# A nanobody against an Asp23/Gls24 family stress protein

The binder covered a strand surface and the neighboring loop of an Asp23/Gls24 family envelope stress response protein from Candidatus Hakubella thermalkaliphila. The strands presented acidic and hydrophobic side chains, and the loop offered exposed backbone. All structures and binding outcomes here were predicted, not measured.

Target sequence: MISIKNEYGEIRISEEAIADIASCTAMQCYGVVGLAGRTFPKGIPDFLKKSLKKGVLVSQREDDSYDLDLYVVIEYGTRLAEVARNLCEQVRYQVESMTGARVGHVEVHVQRLKMDK

Starting nanobody: EVQLAESGGGLVEPGGSLRLSCAASGRTSNIVYMGWGRQAPGKQRELVATIGRRGSTKYVDSVKGRFTISRDNAKNTVYLQMNSLKPEDTAVYYCNAFYRAGITSFAQSWGQGTQVTVSS

Co-folded model of the target and the binder:
């Protein structure tokens, strides 16, 4: 991949870009009203906290592809399966096209928000 | 809420091996990662190994190549195979689960701990 910067930041910068693109794409998808990651327990690694504040967990596989876990809040009254499918498709597309990374699995973890809340 | 039950600690000589196990119960579908932390006397607890939902693993440098974290087919149970043990591995080892607790919140659970002592 092309995210070379210096000996310390190459791979980490790539994962940050993937997380940023996935997070931004998710917030633009129909039915998504938010991302998880506001409150965290003490003592977790800074990398995990930073990633999950964006609502996205990026995991590199052995074959150098990336798995993505999205922790989203979805608006009440939307069709969950269709929202989730569209979200997975859009995130995969944007990440692959903008970074050149190979995306393996995209999983959406949903919490549904009630209409008047 | 996730409950953890762990076992497998003990006394071993340097170079020996131990296998820790931990069974999770409760709301296990919300688990993001499971892992093992350890706390040596006078030190803060540190995570030493984690395993994700699909089996991705991470280790701290001091245990790479010696410790292997795994999950079994029944899921919700994780193991830590500890080989080539050194006196500096002496600590209380705690099972850990990190999970989504609410709409915007994450939380973790720790087991009660099991003592591992490496001494000649």
């Amino acid at each position: 991949m092309i995210s070379i910067k210096n000996e310390y930041g190459e791979i980490r910068i790539s994962e940050e870009a993937i997380a940023d693109i996935a997070s931004c794409t998710a917030m633009q998808c129909y039915g998504v009203v938010g991302l998880a990651g506001r409150t965290f327990p003490k003592g977790i690694p800074d990398f995990l906290k930073k990633s999950l504040k964006k609502g996205v967990l990026v995991s590199q596989r052995e074959d150098d592809s990336y798995d993505l876990d999205l922790y989203v809040v979805i608006e009440y009254g939307t069709r969950l399966a269709e929202v989730a499918r569209n979200l997975c498709e859009q995130v995969r597309y944007q990440v692959e096209s903008m970074t050149g990374a190979r995306v393996g699995h995209v999983e959406v973890h949903v919490q549904r928000l009630k209409m008047d809340k | 809420e996730v409950q953890l039950a762990e076992s497998g600690g003990g006394l071993v000589e340097p170079g020996g091996s131990l296998r820790l196990s931990c069974a999770a119960s409760g709301r296990t579908s919300n688990i993001v990662y499971m892992g093992w932390g350890r706390q040596a006397p006078g030190k803060q607890r540190e995570l030493v190994a984690t395993i994700g939902r699909r089996g991705s693993t991470k280790y701290v440098d001091s245990v790479k190549g010696r410790f292997t974290i795994s999950r079994d087919n029944a899921k919700n149970t994780v193991y830590l195979q500890m080989n080539s043990l050194k006196p500096e591995d002496t600590a209380v080892y705690y099972c850990n689960a990190f999970y989504r607790a609410g709409i915007t919140s994450f939380a973790q659970s720790w087991g009660q701990g099991t003592q591992v002592t490496v001494s000649s």

Numbering runs sequentially along each chain, not by an antibody scheme. The binder's CDR2 faced the target's acidic D67, D69 and E107, while CDR3 ran along target loop A36–K42 and reached Y71. Each design was compared with the parent sequence, the best found up to that point.

## The acidic patch and the strand edge

The first design was V32→T/Y33→R/R54→F/Q108→I. Binder V32 had touched target Y71, Y33 had met L48 and L57, R54 had formed salt bridges with the acidic patch, and Q108 had contacted P41 and K42. The set was expected to reduce affinity sharply. No reliable complex emerged, and no single edit could be blamed.

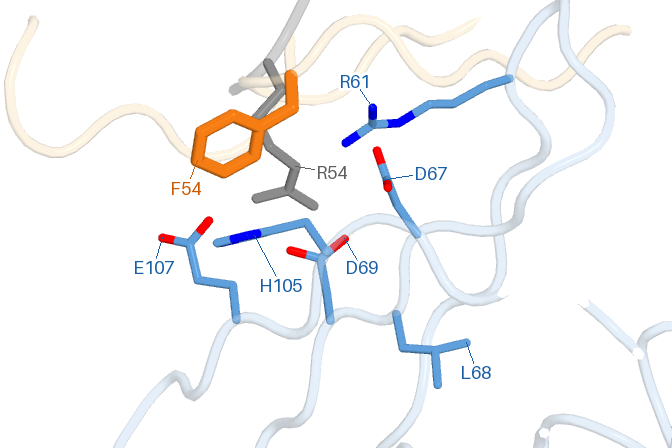
R54→F beside target D67, D69 and E107, with the old side chain gray, the new one orange and target residues blue. Only one of the repeated predictions is pictured each time, with dashes for its possible hydrogen bonds; the text counts only contacts that most of the models share.

R100→K changed a CDR3 arginine that lay against target Y71 and Q111 and hydrogen-bonded to the backbone of V72 and H109. The calculation disfavored it. Lysine only grazed target V110 and Q111, suggesting that positive charge could not stand in for arginine's broad, hydrogen-bonding tip.

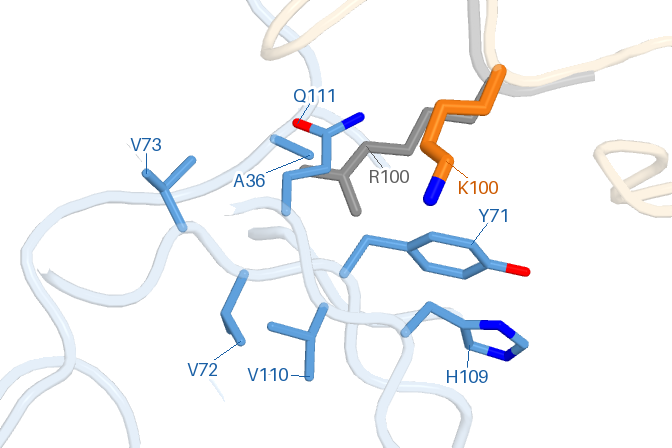
R100→K near target Y71, V72, H109 and Q111.

R54→N replaced the arginine that paired with target D67, D69 and E107 and rested on H105. By the model, this design was far less likely to bind. It could not be placed with confidence, probably because a short, neutral amide left the acids without their partner.

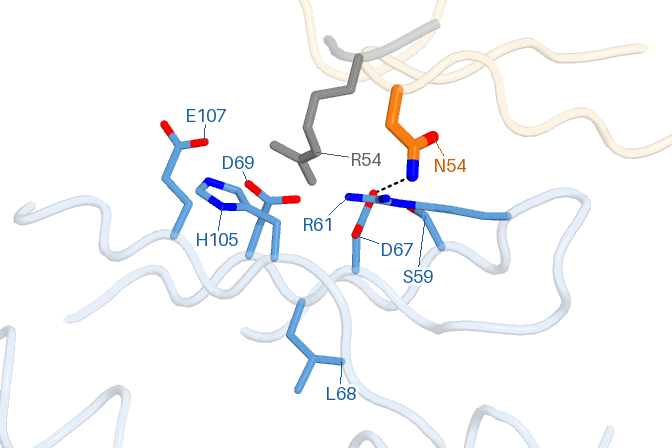
R54→N near target D67, D69, H105 and E107.

Next came Y33→F/S56→A/F98→L/R100→Y. Binder Y33 had contacted target L48 and L57, S56 had brushed S59, F98 had covered P41, I44 and L52, and R100 had held the strand edge at V72 and H109. The combination was predicted to be very harmful and gave no dependable binding mode. Losing R100 may have contributed, though the edits were not separated.

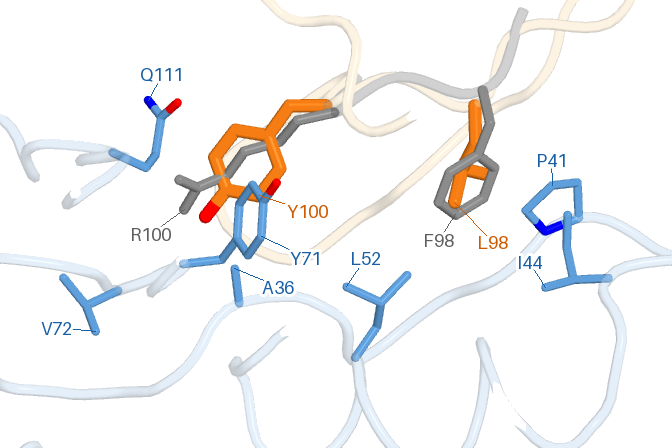
R100→Y and F98→L among target P41, I44, L52, Y71 and Q111.

## The target loop and its flanking sites

F98→L/R100→P/S105→G/F106→S reworked CDR3. Besides the F98 and R100 contacts, it involved binder S105, which touched target T39, and F106, which nestled among A36, G37, F40, L52 and Y71 and paired its backbone with T39. The design was disfavored by the calculation, and its placement was uncertain. Removing so much side-chain bulk plausibly weakened the fit.

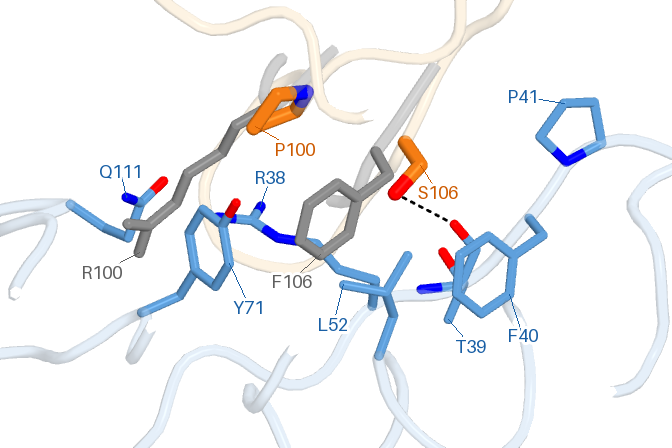
F106→S and R100→P near target T39, F40, L52 and Y71.

R54→G removed the side chain facing the target's acidic patch. This was expected to reduce affinity. Glycine scarcely reached target D67, and binder R100 lost its hold on Y71 and V72, although small contacts appeared elsewhere. Lost charge was again the likely cause, but the contacts did not explain why glycine fared less badly than asparagine.

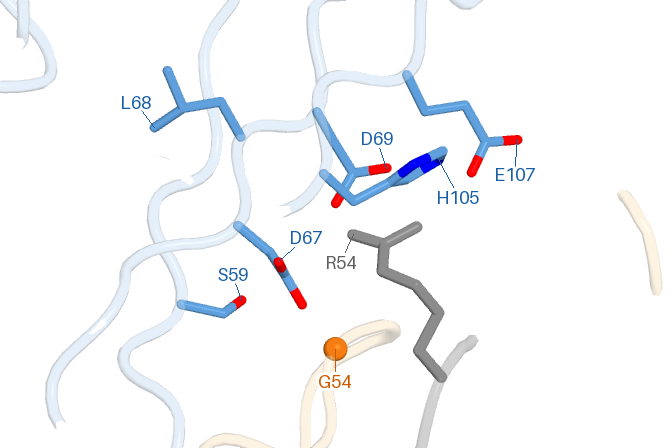
R54→G near target D67, D69 and E107.

F106→V altered only the ring seated among target A36, G37, F40, L52 and Y71. The model rated binding less likely and settled on no clear arrangement. Valine probably could not reproduce the ring's broad contact with this pocket.

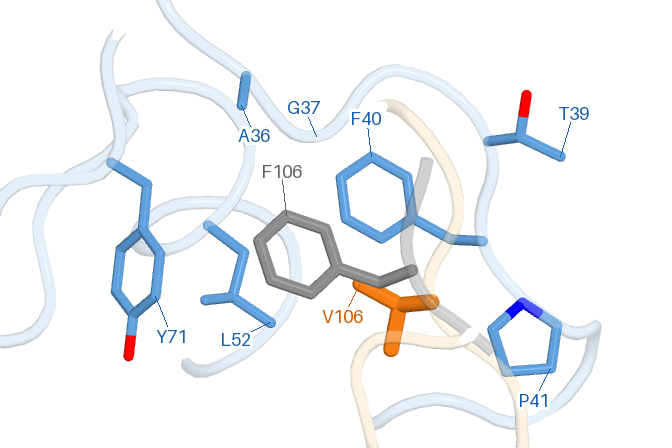
F106→V among target A36, F40, L52 and Y71.

R100→M exchanged the arginine bonded to the backbone of target V72 and H109. It was predicted to be harmful. Methionine still lay against target Y71 and Q111 but made neither hydrogen bond. Taken with lysine, this suggested that the site needed both surface contact and well-placed hydrogen-bond donors.

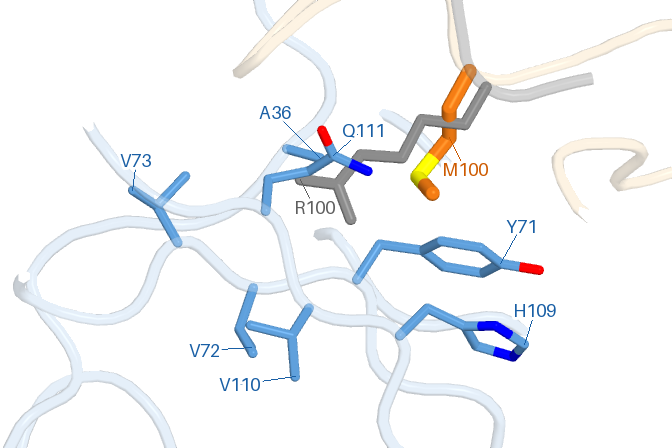
R100→M near target Y71, V72, H109 and Q111.

In Y33→H/S105→D/F106→A/A107→F, the original residues had touched, in order, target L48 and L57, T39, the pocket beside F40, and, faintly, P41. The calculation strongly disfavored the design and produced no trustworthy complex. Emptying the pocket was a plausible cause, but the other edits could also have mattered.

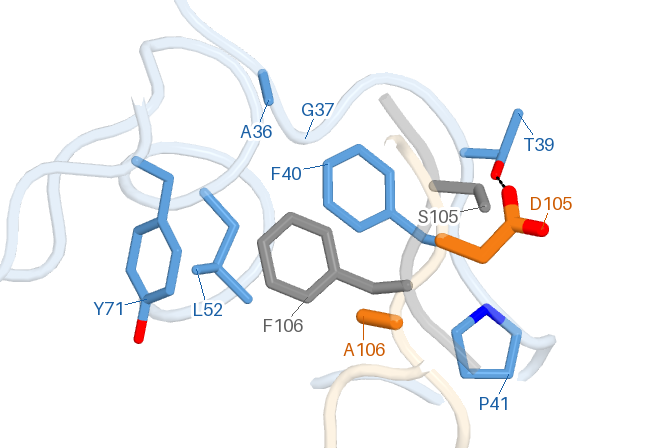
F106→A and S105→D near target T39, F40, L52 and Y71.

## The acidic patch and the hydrophobic contacts

R54→K swapped the arginine bridging target D67, D69 and E107 for the other long, basic residue. This was expected to enhance affinity, and the design became the parent sequence. Lysine kept the salt bridges to target D69 and E107 and rested against S59 and D67. Binder Y33 gained target F47 and F98 traded L52 for P45 and L48, while R100 lost Y71 and T104 lost its bond to G37. Retained charge probably explained why lysine was tolerated; the advantage was less clear.

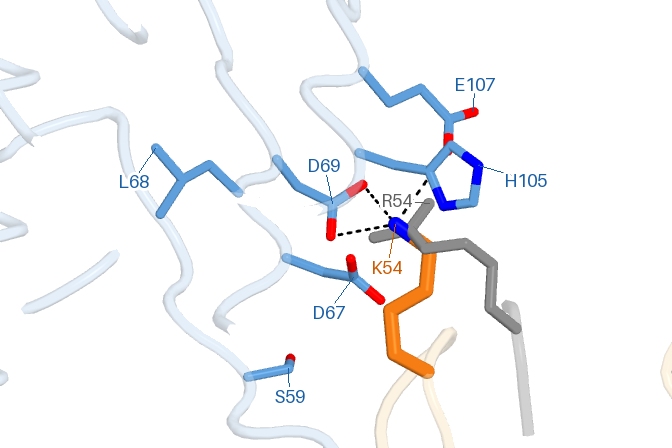
R54→K near target S59, D67, D69 and E107.

Y33→G/K54→R/F98→L/I103→P followed. Binder Y33 had contacted target F47, L48 and L57, K54 had paired with D69 and E107, F98 had covered P41, I44, P45 and L48, and I103 had met V73, Q111 and L113. The set was predicted to be helpful and was carried forward. G33 made no lasting contact, R54 kept the salt bridges, and L98 retained target P41, I44 and L48. P103 lay against target V73, R112 and L113, and binder S105 gained a backbone bond to A36. Large rings at 33 and 98 thus seemed dispensable here, though this design could not assign credit.

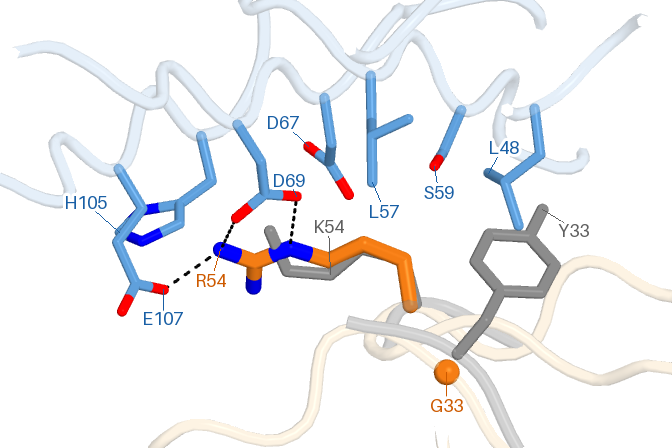
K54→R and Y33→G near target L48, L57, D69 and E107.

V32→I enlarged a CDR1 residue that now touched target L52 and Y71. Binding was much less likely, by the model. Isoleucine kept the same partners, but binder P103 lost target R112 and S105 lost its bond to A36. Crowding may have shifted CDR3, although these changes hardly explained so large a drop.

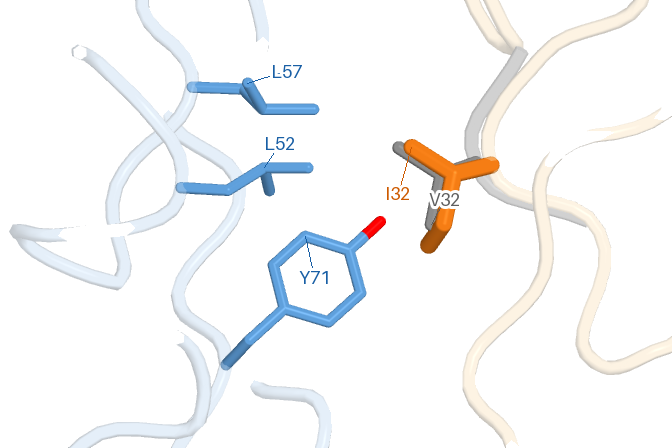
V32→I near target L52, L57 and Y71.

P103→I undid the proline lying against target V73, R112 and L113. The reversal was disfavored by the calculation. Isoleucine lost target R112, and binder S105 lost its bond to A36 while T104 regained one to G37. This isolated a predicted benefit of proline, perhaps from stiffening CDR3 in a suitable shape.

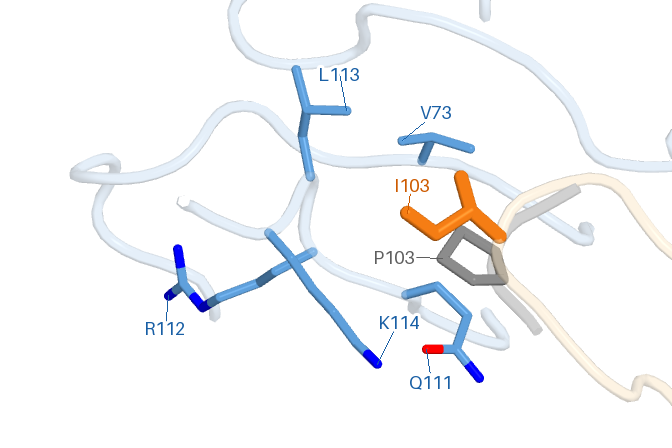
P103→I near target V73, R112 and L113.

F106→L put a branched aliphatic side chain in place of the ring between target F40, L52 and Y71. It was expected to reduce affinity greatly, and no convincing complex was found. As with valine, hydrophobicity alone seemed insufficient for a pocket lined by aromatic residues.

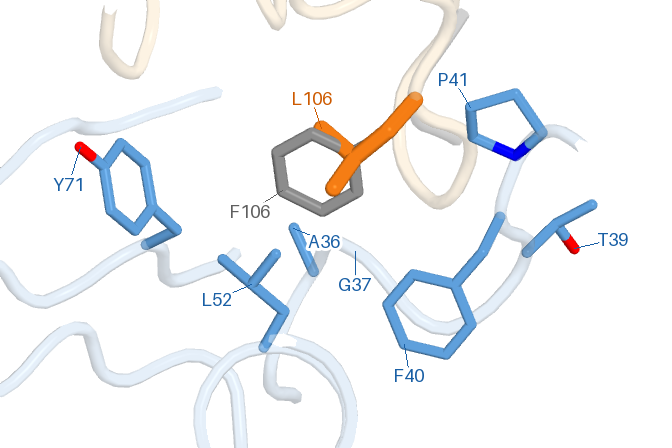
F106→L among target A36, F40, L52 and Y71.

## The strand opposite CDR2

G52→N added a side chain where the binder had no persistent target contact. The model judged this design more likely to bind, making it the parent sequence. Asparagine rested on target L57 and hydrogen-bonded to S59. Binder R53 also gained L57 and D69, and R100 recovered Y71. The small amide apparently filled unused space next to a polar partner.

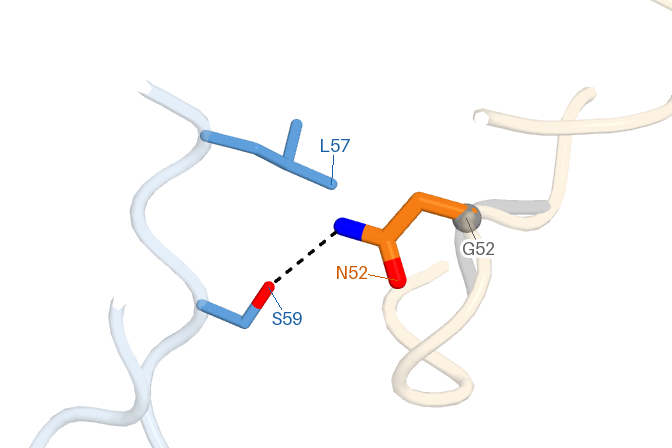
G52→N beside target L57 and S59.

S56→I changed another CDR2 residue without a stable target contact. It was predicted to be harmful. Isoleucine reached target S59 and D67, and binder R54 regained its D67 salt bridge, but N52 and R53 lost L57 and V32 lost L52. The added bulk may have displaced more useful contacts.

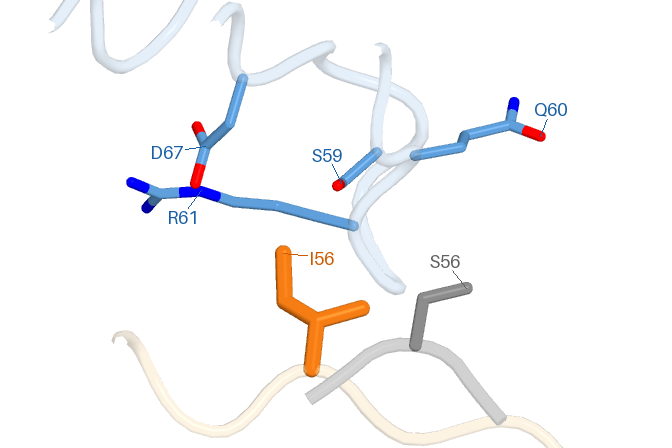
S56→I near target S59 and D67.

## What the predictions favor

The best design overall carried Y33→G/G52→N/F98→L/I103→P relative to the start. It was far more likely to bind, by the model, although its interface was predicted with only moderate confidence.

Final nanobody: EVQLAESGGGLVEPGGSLRLSCAASGRTSNIVGMGWGRQAPGKQRELVATINRRGSTKYVDSVKGRFTISRDNAKNTVYLQMNSLKPEDTAVYYCNALYRAGPTSFAQSWGQGTQVTVSS

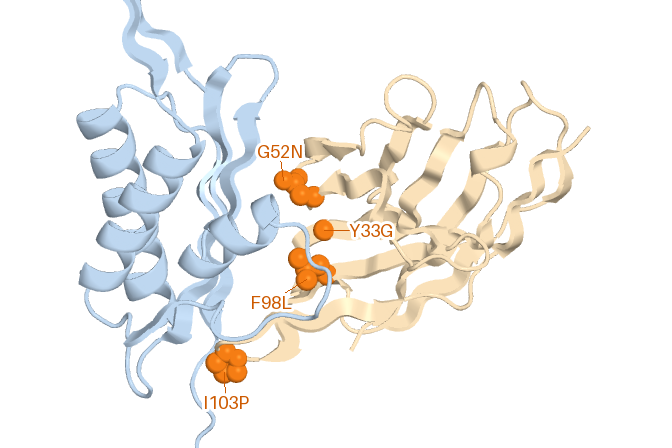
The final complex, with the target pale blue, the binder pale orange and side chains that differ from the start as orange spheres.

The predictions favored a long, positive side chain at binder position 54, either lysine or arginine, joining R53 against target D69 and E107. They favored arginine at 100 for the backbone of target V72 and H109, and phenylalanine at 106 for the pocket by F40, L52 and Y71. Between these, proline at 103 suited target V73 and L113, while T104 paired its backbone with the target loop. A small amide at 52 suited target L57 and S59, and glycine at 33 and leucine at 98 were accepted in combination.

The calculations argued against neutral residues at 54, lysine or methionine at 100, aliphatic replacements at 106, and the added bulk of isoleucine at 32 or 56.